An arginine sits in the middle of an otherwise acidic loop on our target, a YpoC family protein from Bacillales. That loop and a neighboring helix form the site for an antibody Fv, which we follow here one change at a time. Every structure and every verdict on binding below comes from computation, with nothing measured in the lab.

The target sequence: MIAVNKQLISQIAVDDWYAKWDKLSSQIHEAHATRNGQAGQFMLEGIAHFIDFLCKASEIERYDAQQSYELLPLNSGERLAFVQGNPAQYASYRQLDELYKETKKRCARLRI

The starting antibody: VH: EVKLLESGGGLVQPGGSLKLSCAASGFTISNAFMNWVRQAPGKGLEWIGEIVRDGETTNYTPSLKDKFIISRDNAKNTLYLQMIKVRSEDTALYYCVRRPLLLDKKPSWGQGTLVTVSA VL: QAVVTQESALTTSPGETVTLTCRSSTGDVAFAYRTNWVQEKPDHLFTGLIGGTGHRYPGVPARFSGSLIGDKAALTITGAQTEDEAIYFCALWFLFNWVFGGGTKLTVL

A model of the two together, with the target as the first chain:
Amino acid sequence: MIAVNKQLISQIAVDDWYAKWDKLSSQIHEAHATRNGQAGQFMLEGIAHFIDFLCKASEIERYDAQQSYELLPLNSGERLAFVQGNPAQYASYRQLDELYKETKKRCARLRI
Amino acid sequence: EVKLLESGGGLVQPGGSLKLSCAASGFTISNAFMNWVRQAPGKGLEWIGEIVRDGETTNYTPSLKDKFIISRDNAKNTLYLQMIKVRSEDTALYYCVRRPLLLDKKPSWGQGTLVTVSA
Amino acid sequence: QAVVTQESALTTSPGETVTLTCRSSTGDVAFAYRTNWVQEKPDHLFTGLIGGTGHRYPGVPARFSGSLIGDKAALTITGAQTEDEAIYFCALWFLFNWVFGGGTKLTVL
């Protein structure tokens, strides 16, 4: 299991990270509601932003799906694989949103 | 000490096939992301692709996907690049690169093997 | 396929600070593209300098630093030295593949 560096998951760092997702998730929701075809592109940005945070906080070069991470919630490997393979699907947006919310909560617990 | 030694380069005719090898020592090849990178004469670097640590997942530069097959043999600690229907623009030095997961180790580069595609 | 753009050449002098940049055709590199910086010296001697956008690999001199500046990735050499004369490549990770820039030839006079 790859450990998180707790100094890199401060409340300020996590709040700044999550604020970007708040904006992206609104754009993704609107893209699905209006069927404008842009949901997949915004989802790729959201996935990249999620993985970047993982890599920074875990001090790794890149995400490895074979690896378990202290930072990530339960079953994250399978959940991320689904999201990465199907970024334009509404179910992938819902799953990524759950991953963001769960990871934010997990950061608060790991900080203590 | 990590060492990467590429081999199998040489002269090949357009439309031909060639299989390059990279013998690894100083680490277990299945513990790293193993990459192929090429450099055409007088040009920059082009990432060809990788095989990830599970040995089953490969990623390629999209435009190169049907030209190359990356594989490895864990028992021989060796990475391979199968080149398919080569063209003159495939003339390059071909490098094996080890990319560790953790940032506490730098990537390792081989010395390269030259592939020349000539009629 | 993304195009990654670097300055083709830069000239500096010993002791000066020089910044090399790395731009993506697909947009702002700050949106989680992992940036890698590699130095090439004669004859095809490649040395990793920076991984994870800002992490200096072990053994790399402290004068090398990686960062984001605006929508670009940057390699800064603070107090350049004559041995820093080399070609510098950036590579950006696009979730499934690396894309190299064209390389910057740095001349130190």

Numbering runs sequentially along each chain, without an antibody scheme. The arginine is target R62, which starts out salt-bridged to heavy E50 and resting against heavy F33 and light W93. Each candidate is compared with the parent sequence, meaning the best design so far, and a change carries forward only if it improves on that design.

## Candidate 1: heavy L102P

Heavy L102P is predicted to diminish binding sharply. The leucine, in CDR-H3, only grazes target I2, E59 and I60, yet with proline the antibody cannot be placed reliably. Proline restricts the backbone and may distort the loop right where heavy L101 hydrogen-bonds to the backbone of target E61.

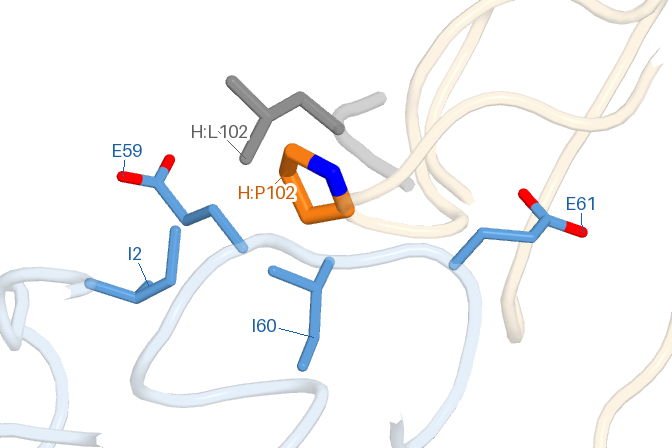
Heavy L102P laid onto the parent's pose near target I2, E59, I60 and E61, with the old side chain gray, the new one orange and target residues blue. In every panel, a dashed line is a polar contact in that particular model; the text follows the consensus of the predictions, so the two can differ.

## Candidate 2: light R34K

Light R34K scores below the parent sequence. This CDR-L1 arginine forms a salt bridge with target D52, leans on target C55 and hydrogen-bonds to the backbone of target E61. Lysine keeps the charge but yields no dependable pose, suggesting that arginine's reach and flat, hydrogen-bonding tip also matter.

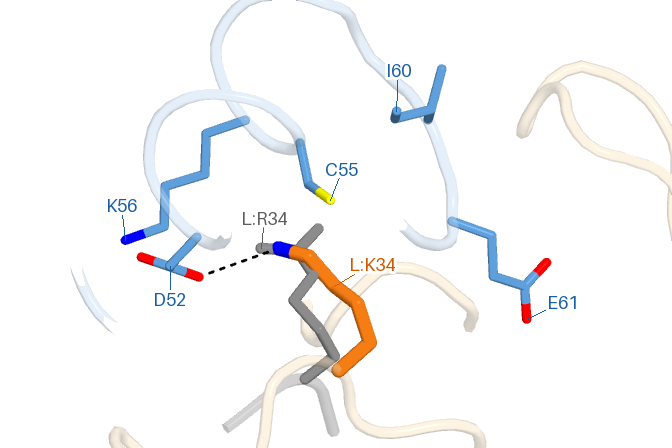
Light R34K with target D52, C55 and E61.

## Candidate 3: light A32P

Light A32P is predicted to boost binding and joins the parent sequence. The CDR-L1 alanine has no lasting contact, whereas proline settles against A48 on the target helix. Light F31 and R34 gain packing against target H49 and D52, respectively, and heavy R99 gains a salt bridge with target E61. The ring may hold CDR-L1 in a shape that suits the helix.

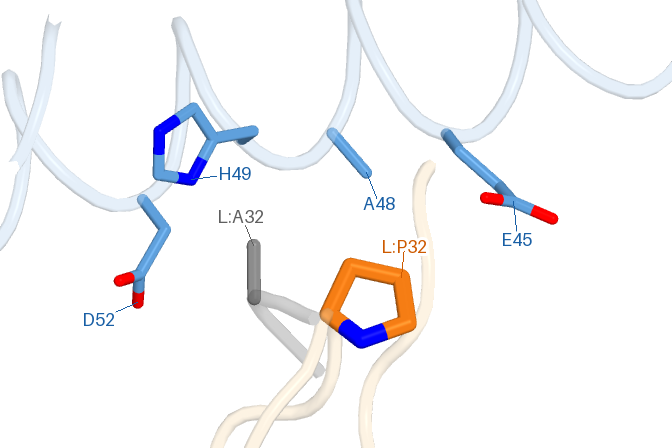
Light A32P with target E45, A48, H49 and D52.

## Candidate 4: light R34L

With light R34L, the antibody is expected to be a much weaker binder. Leucine can supply neither the salt bridge to target D52 nor the hydrogen bond to the target E61 backbone, and the modelled complex becomes uncertain. Hydrophobic bulk seems a poor substitute beside an acidic partner.

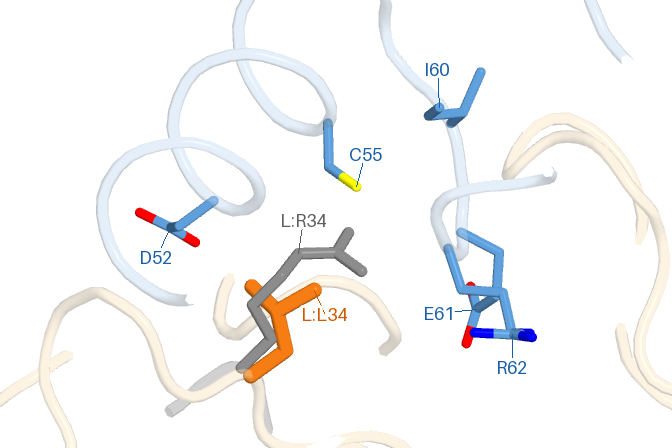
Light R34L laid onto the parent's pose near target D52, C55 and E61.

## Candidate 5: heavy L102W

Heavy L102W scores far below the parent sequence. Where leucine brushes target I2, E59 and I60, tryptophan leaves no trustworthy pose to inspect. Together with the proline result, this suggests that the position has limits on both size and backbone shape, despite its light contact.

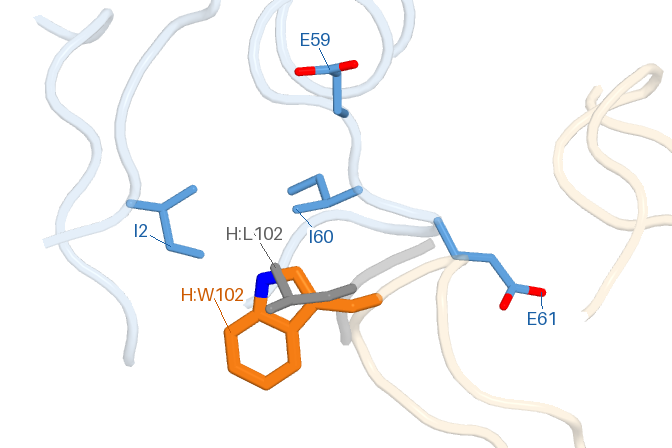
Heavy L102W with target I2, E59, I60 and E61.

## Candidate 6: heavy F33W

Heavy F33W is predicted to diminish binding substantially. Either ring at this CDR-H1 position lies against target R62 and D64, although light F96 loses its contact with target Q84. The local contacts do not explain so large a drop.

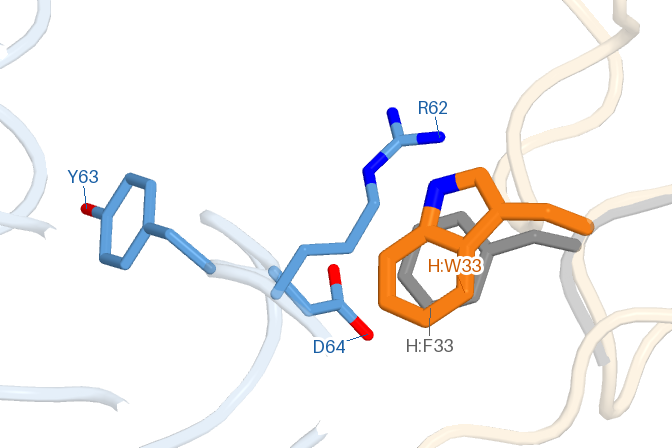
Heavy F33W with target R62, Y63 and D64.

## Candidate 7: light R34Y

Light R34Y is expected to make a far weaker binder. Tyrosine can donate a hydrogen bond, but it cannot replace the salt bridge with target D52, and no convincing pose emerges. Lysine, leucine and tyrosine all point to a need for arginine's charge and geometry together.

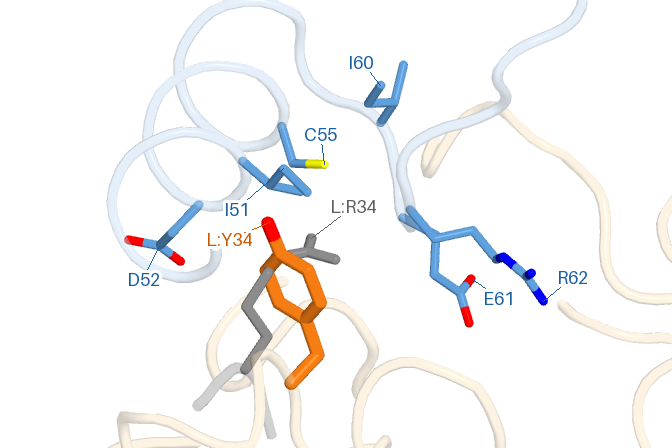
Light R34Y with target I51, D52, C55 and E61.

## Candidate 8: light F31S

Light F31S is predicted to boost binding greatly, and it carries forward. The CDR-L1 phenylalanine lies across target K20, E45 and H49, a polar surface for such an oily ring. Serine instead hydrogen-bonds to target H49 and D52 and makes a backbone hydrogen bond with target K20.

The effects spread. Light Y33 gains a backbone hydrogen bond with target K56, and light H55 a hydrogen bond to target E59. Some packing disappears: heavy F33 with target D64, heavy D54 with target Q66, and light R34 with target D52, though that salt bridge survives. A small polar residue plausibly lets the light chain settle where its hydrogen bonds outweigh those losses.

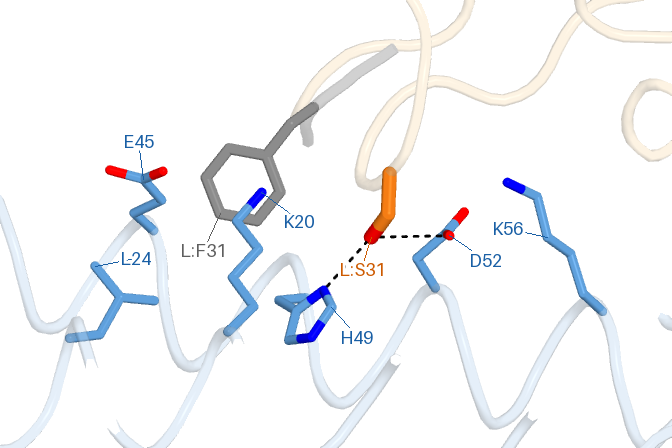
Light F31S with target K20, E45, H49, D52 and K56.

## Candidate 9: light F94Y

Light F94Y scores above the parent sequence and is kept. Neither residue at this CDR-L3 position touches the target consistently, so the contacts leave the benefit of the added hydroxyl unexplained.

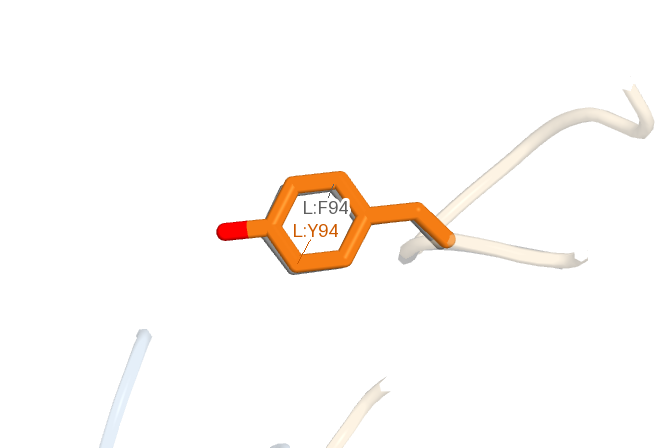
Light F94Y, with no target residue near enough to draw.

## Candidate 10: heavy R53Y

Heavy R53Y is predicted to diminish binding severely. The CDR-H2 arginine forms a salt bridge with target D64, while tyrosine merely skims target D64, Q66 and Q67. The antibody shifts: target E61 gains contact with light W98 but loses heavy F33 and its salt bridge to heavy R99, and light S31 loses its bond to target K20. The charge pair with target D64 probably helps hold the whole antibody in position.

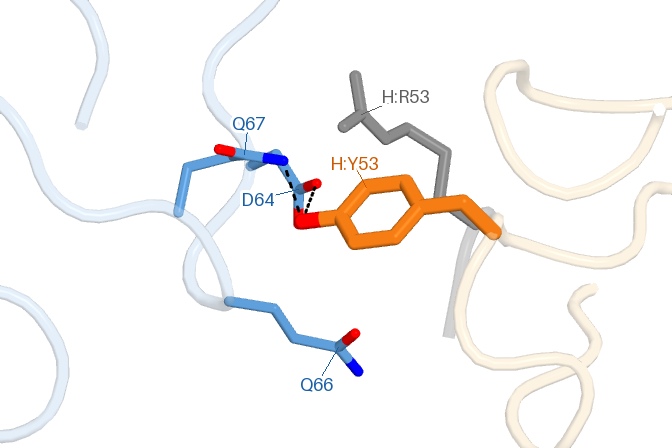
Heavy R53Y near target D64, Q66 and Q67, with the parent laid onto the new pose.

## Candidate 11: light P32V

Light P32V scores far below the parent sequence. Valine fails to keep proline's contact with target A48, and the pose moves. Heavy F33 loses its packing and heavy R99 its salt bridge with target E61, while heavy L103 loses its backbone bond to target E59. Valine is close to proline in size, so the ring's constraint may be what is missing.

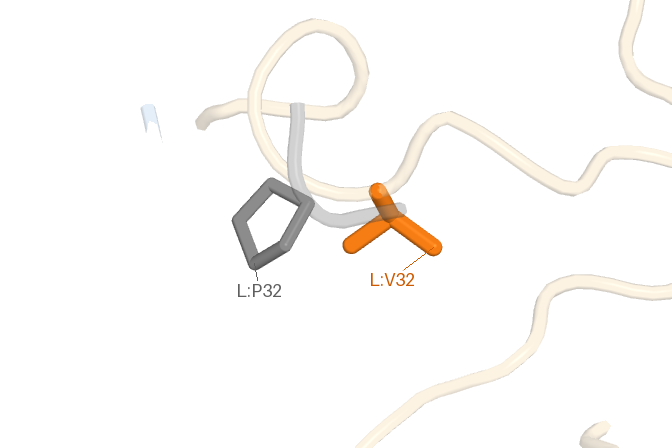
Light P32V, with the parent laid onto the new pose and no target residue near enough to draw.

## Candidate 12: light P32D

A much weaker binder is expected from light P32D. Proline rests on target A48, whereas the aspartate variant has no reliable placement. Besides removing the ring, the change could put a negative charge uncomfortably near target D52.

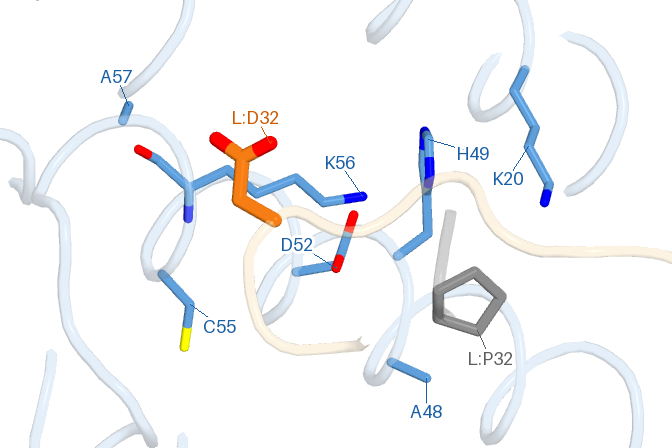
Light P32D laid onto the parent's pose near target A48, H49 and D52.

## Candidate 13: heavy L101F

Heavy L101F scores about level with the parent sequence, so leucine stays. Both residues at this CDR-H3 position touch target Q67 and bond backbone to backbone with target E61. Phenylalanine also reaches target I2, I60 and D64, while heavy L102 loses touch with target I2. The wider contact brings no net gain, perhaps because the shared backbone bond matters more.

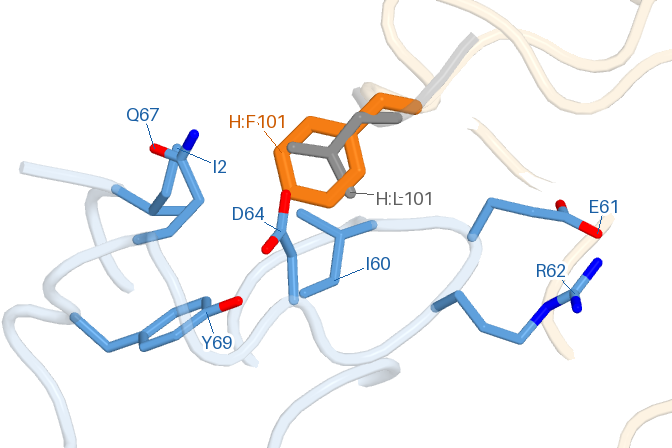
Heavy L101F with target I2, I60, E61, D64 and Q67.

## Candidate 14: light W93R

Light W93R is predicted to diminish binding steeply. The CDR-L3 tryptophan lies against target R62, and an aromatic face is a natural partner for a positive side chain. Arginine would bring like charges together, a likely reason that this candidate finds no credible pose.

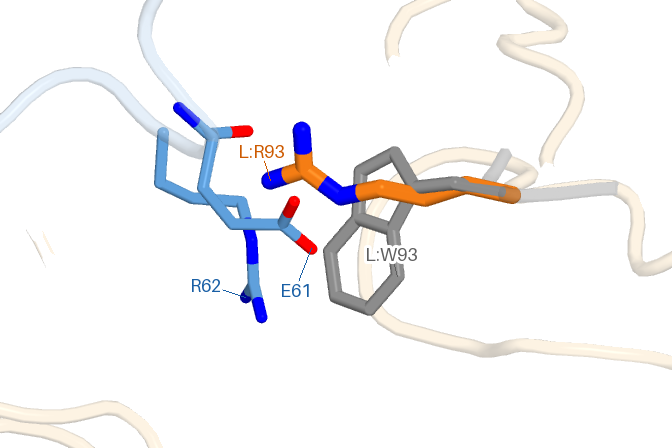
Light W93R laid onto the parent's pose near target E61 and R62.

## Candidate 15: heavy R99Q

Heavy R99Q is expected to give a far weaker binder. Glutamine still touches target E61 from CDR-H3, but a neutral hydrogen bond replaces arginine's salt bridge. Packing is reshuffled elsewhere: heavy D54 picks up target Q66, for example, while heavy F33 lets go of target E61. The new contacts apparently cannot make up for the missing charge.

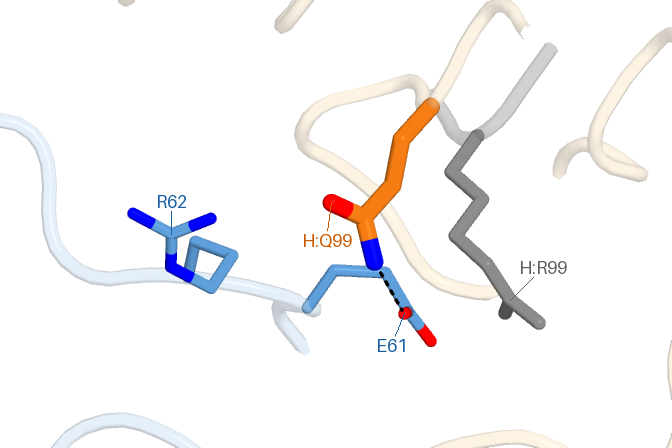
Heavy R99Q with target E61 and R62.

## Candidate 16: light P32A

Light P32A, a return to the starting residue, scores far below the parent sequence. This time alanine touches target A48 just as proline does. The heavy chain gains some packing, but heavy F33 parts from target E61, heavy L102 parts from target I2, and heavy L103 loses its backbone bond to target E59. As with valine and aspartate, the likeliest reading is that proline's rigidity helps position the wider interface.

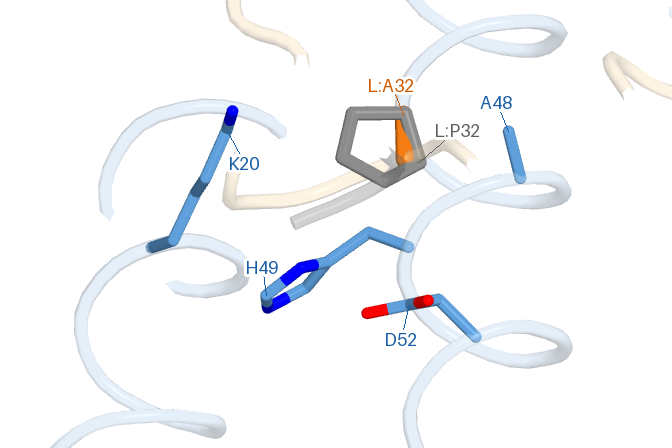
Light P32A with target K20, A48, H49 and D52.

## Candidate 17: heavy R99N

Heavy R99N is predicted to diminish binding by a wide margin. Short, neutral asparagine hardly reaches target E61, so the salt bridge goes, as does the contact between heavy F33 and that glutamate. Both amide replacements suggest that this position needs a long, positive side chain.

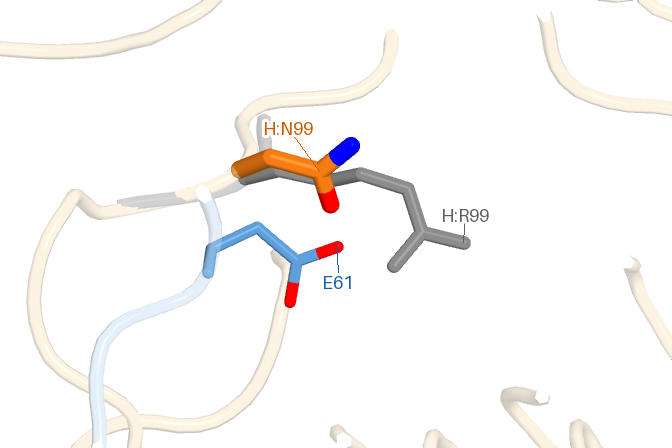
Heavy R99N with target E61.

## The resulting design

The best design carries light F31S/A32P/F94Y. It scores far above the starting antibody, and its interface is predicted with confidence.

Its sequence: VH: EVKLLESGGGLVQPGGSLKLSCAASGFTISNAFMNWVRQAPGKGLEWIGEIVRDGETTNYTPSLKDKFIISRDNAKNTLYLQMIKVRSEDTALYYCVRRPLLLDKKPSWGQGTLVTVSA VL: QAVVTQESALTTSPGETVTLTCRSSTGDVASPYRTNWVQEKPDHLFTGLIGGTGHRYPGVPARFSGSLIGDKAALTITGAQTEDEAIYFCALWYLFNWVFGGGTKLTVL

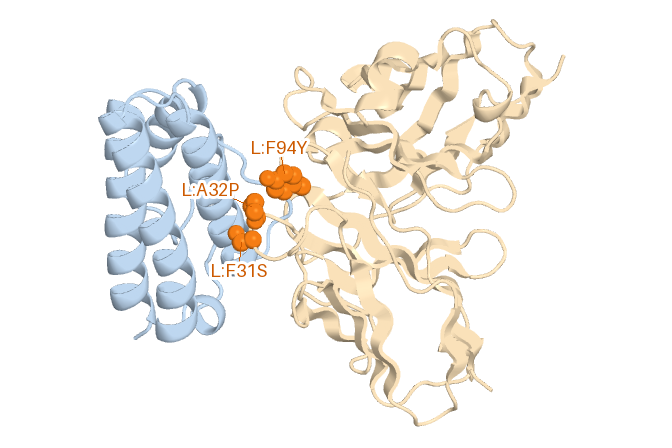
The whole final complex, with the target pale blue, the antibody pale orange and the side chains that differ from the start as orange spheres.

## What this target wants

The predictions favor arginines facing the target's acids: light R34 at target D52, heavy R53 at target D64 and heavy R99 at target E61. Around target R62 they favor keeping the aromatic light W93 and heavy F33, alongside a salt bridge from heavy E50, which no candidate tests.

Along the target helix, the preferred pairing is a small hydrogen-bonding serine at light 31 and a rigid proline at light 32. Along the target loop, heavy L101 and L103 supply backbone hydrogen bonds, with phenylalanine tolerated at heavy 101 and leucine preferred at heavy 102. Tyrosine is favored at light 94, for reasons the contacts do not reveal.

The same predictions argue against neutralizing those antibody arginines, and even against lysine at light 34. They also disfavor a positive charge at light 93, tryptophan at heavy 33 or 102, proline at heavy 102, and giving up the proline at light 32.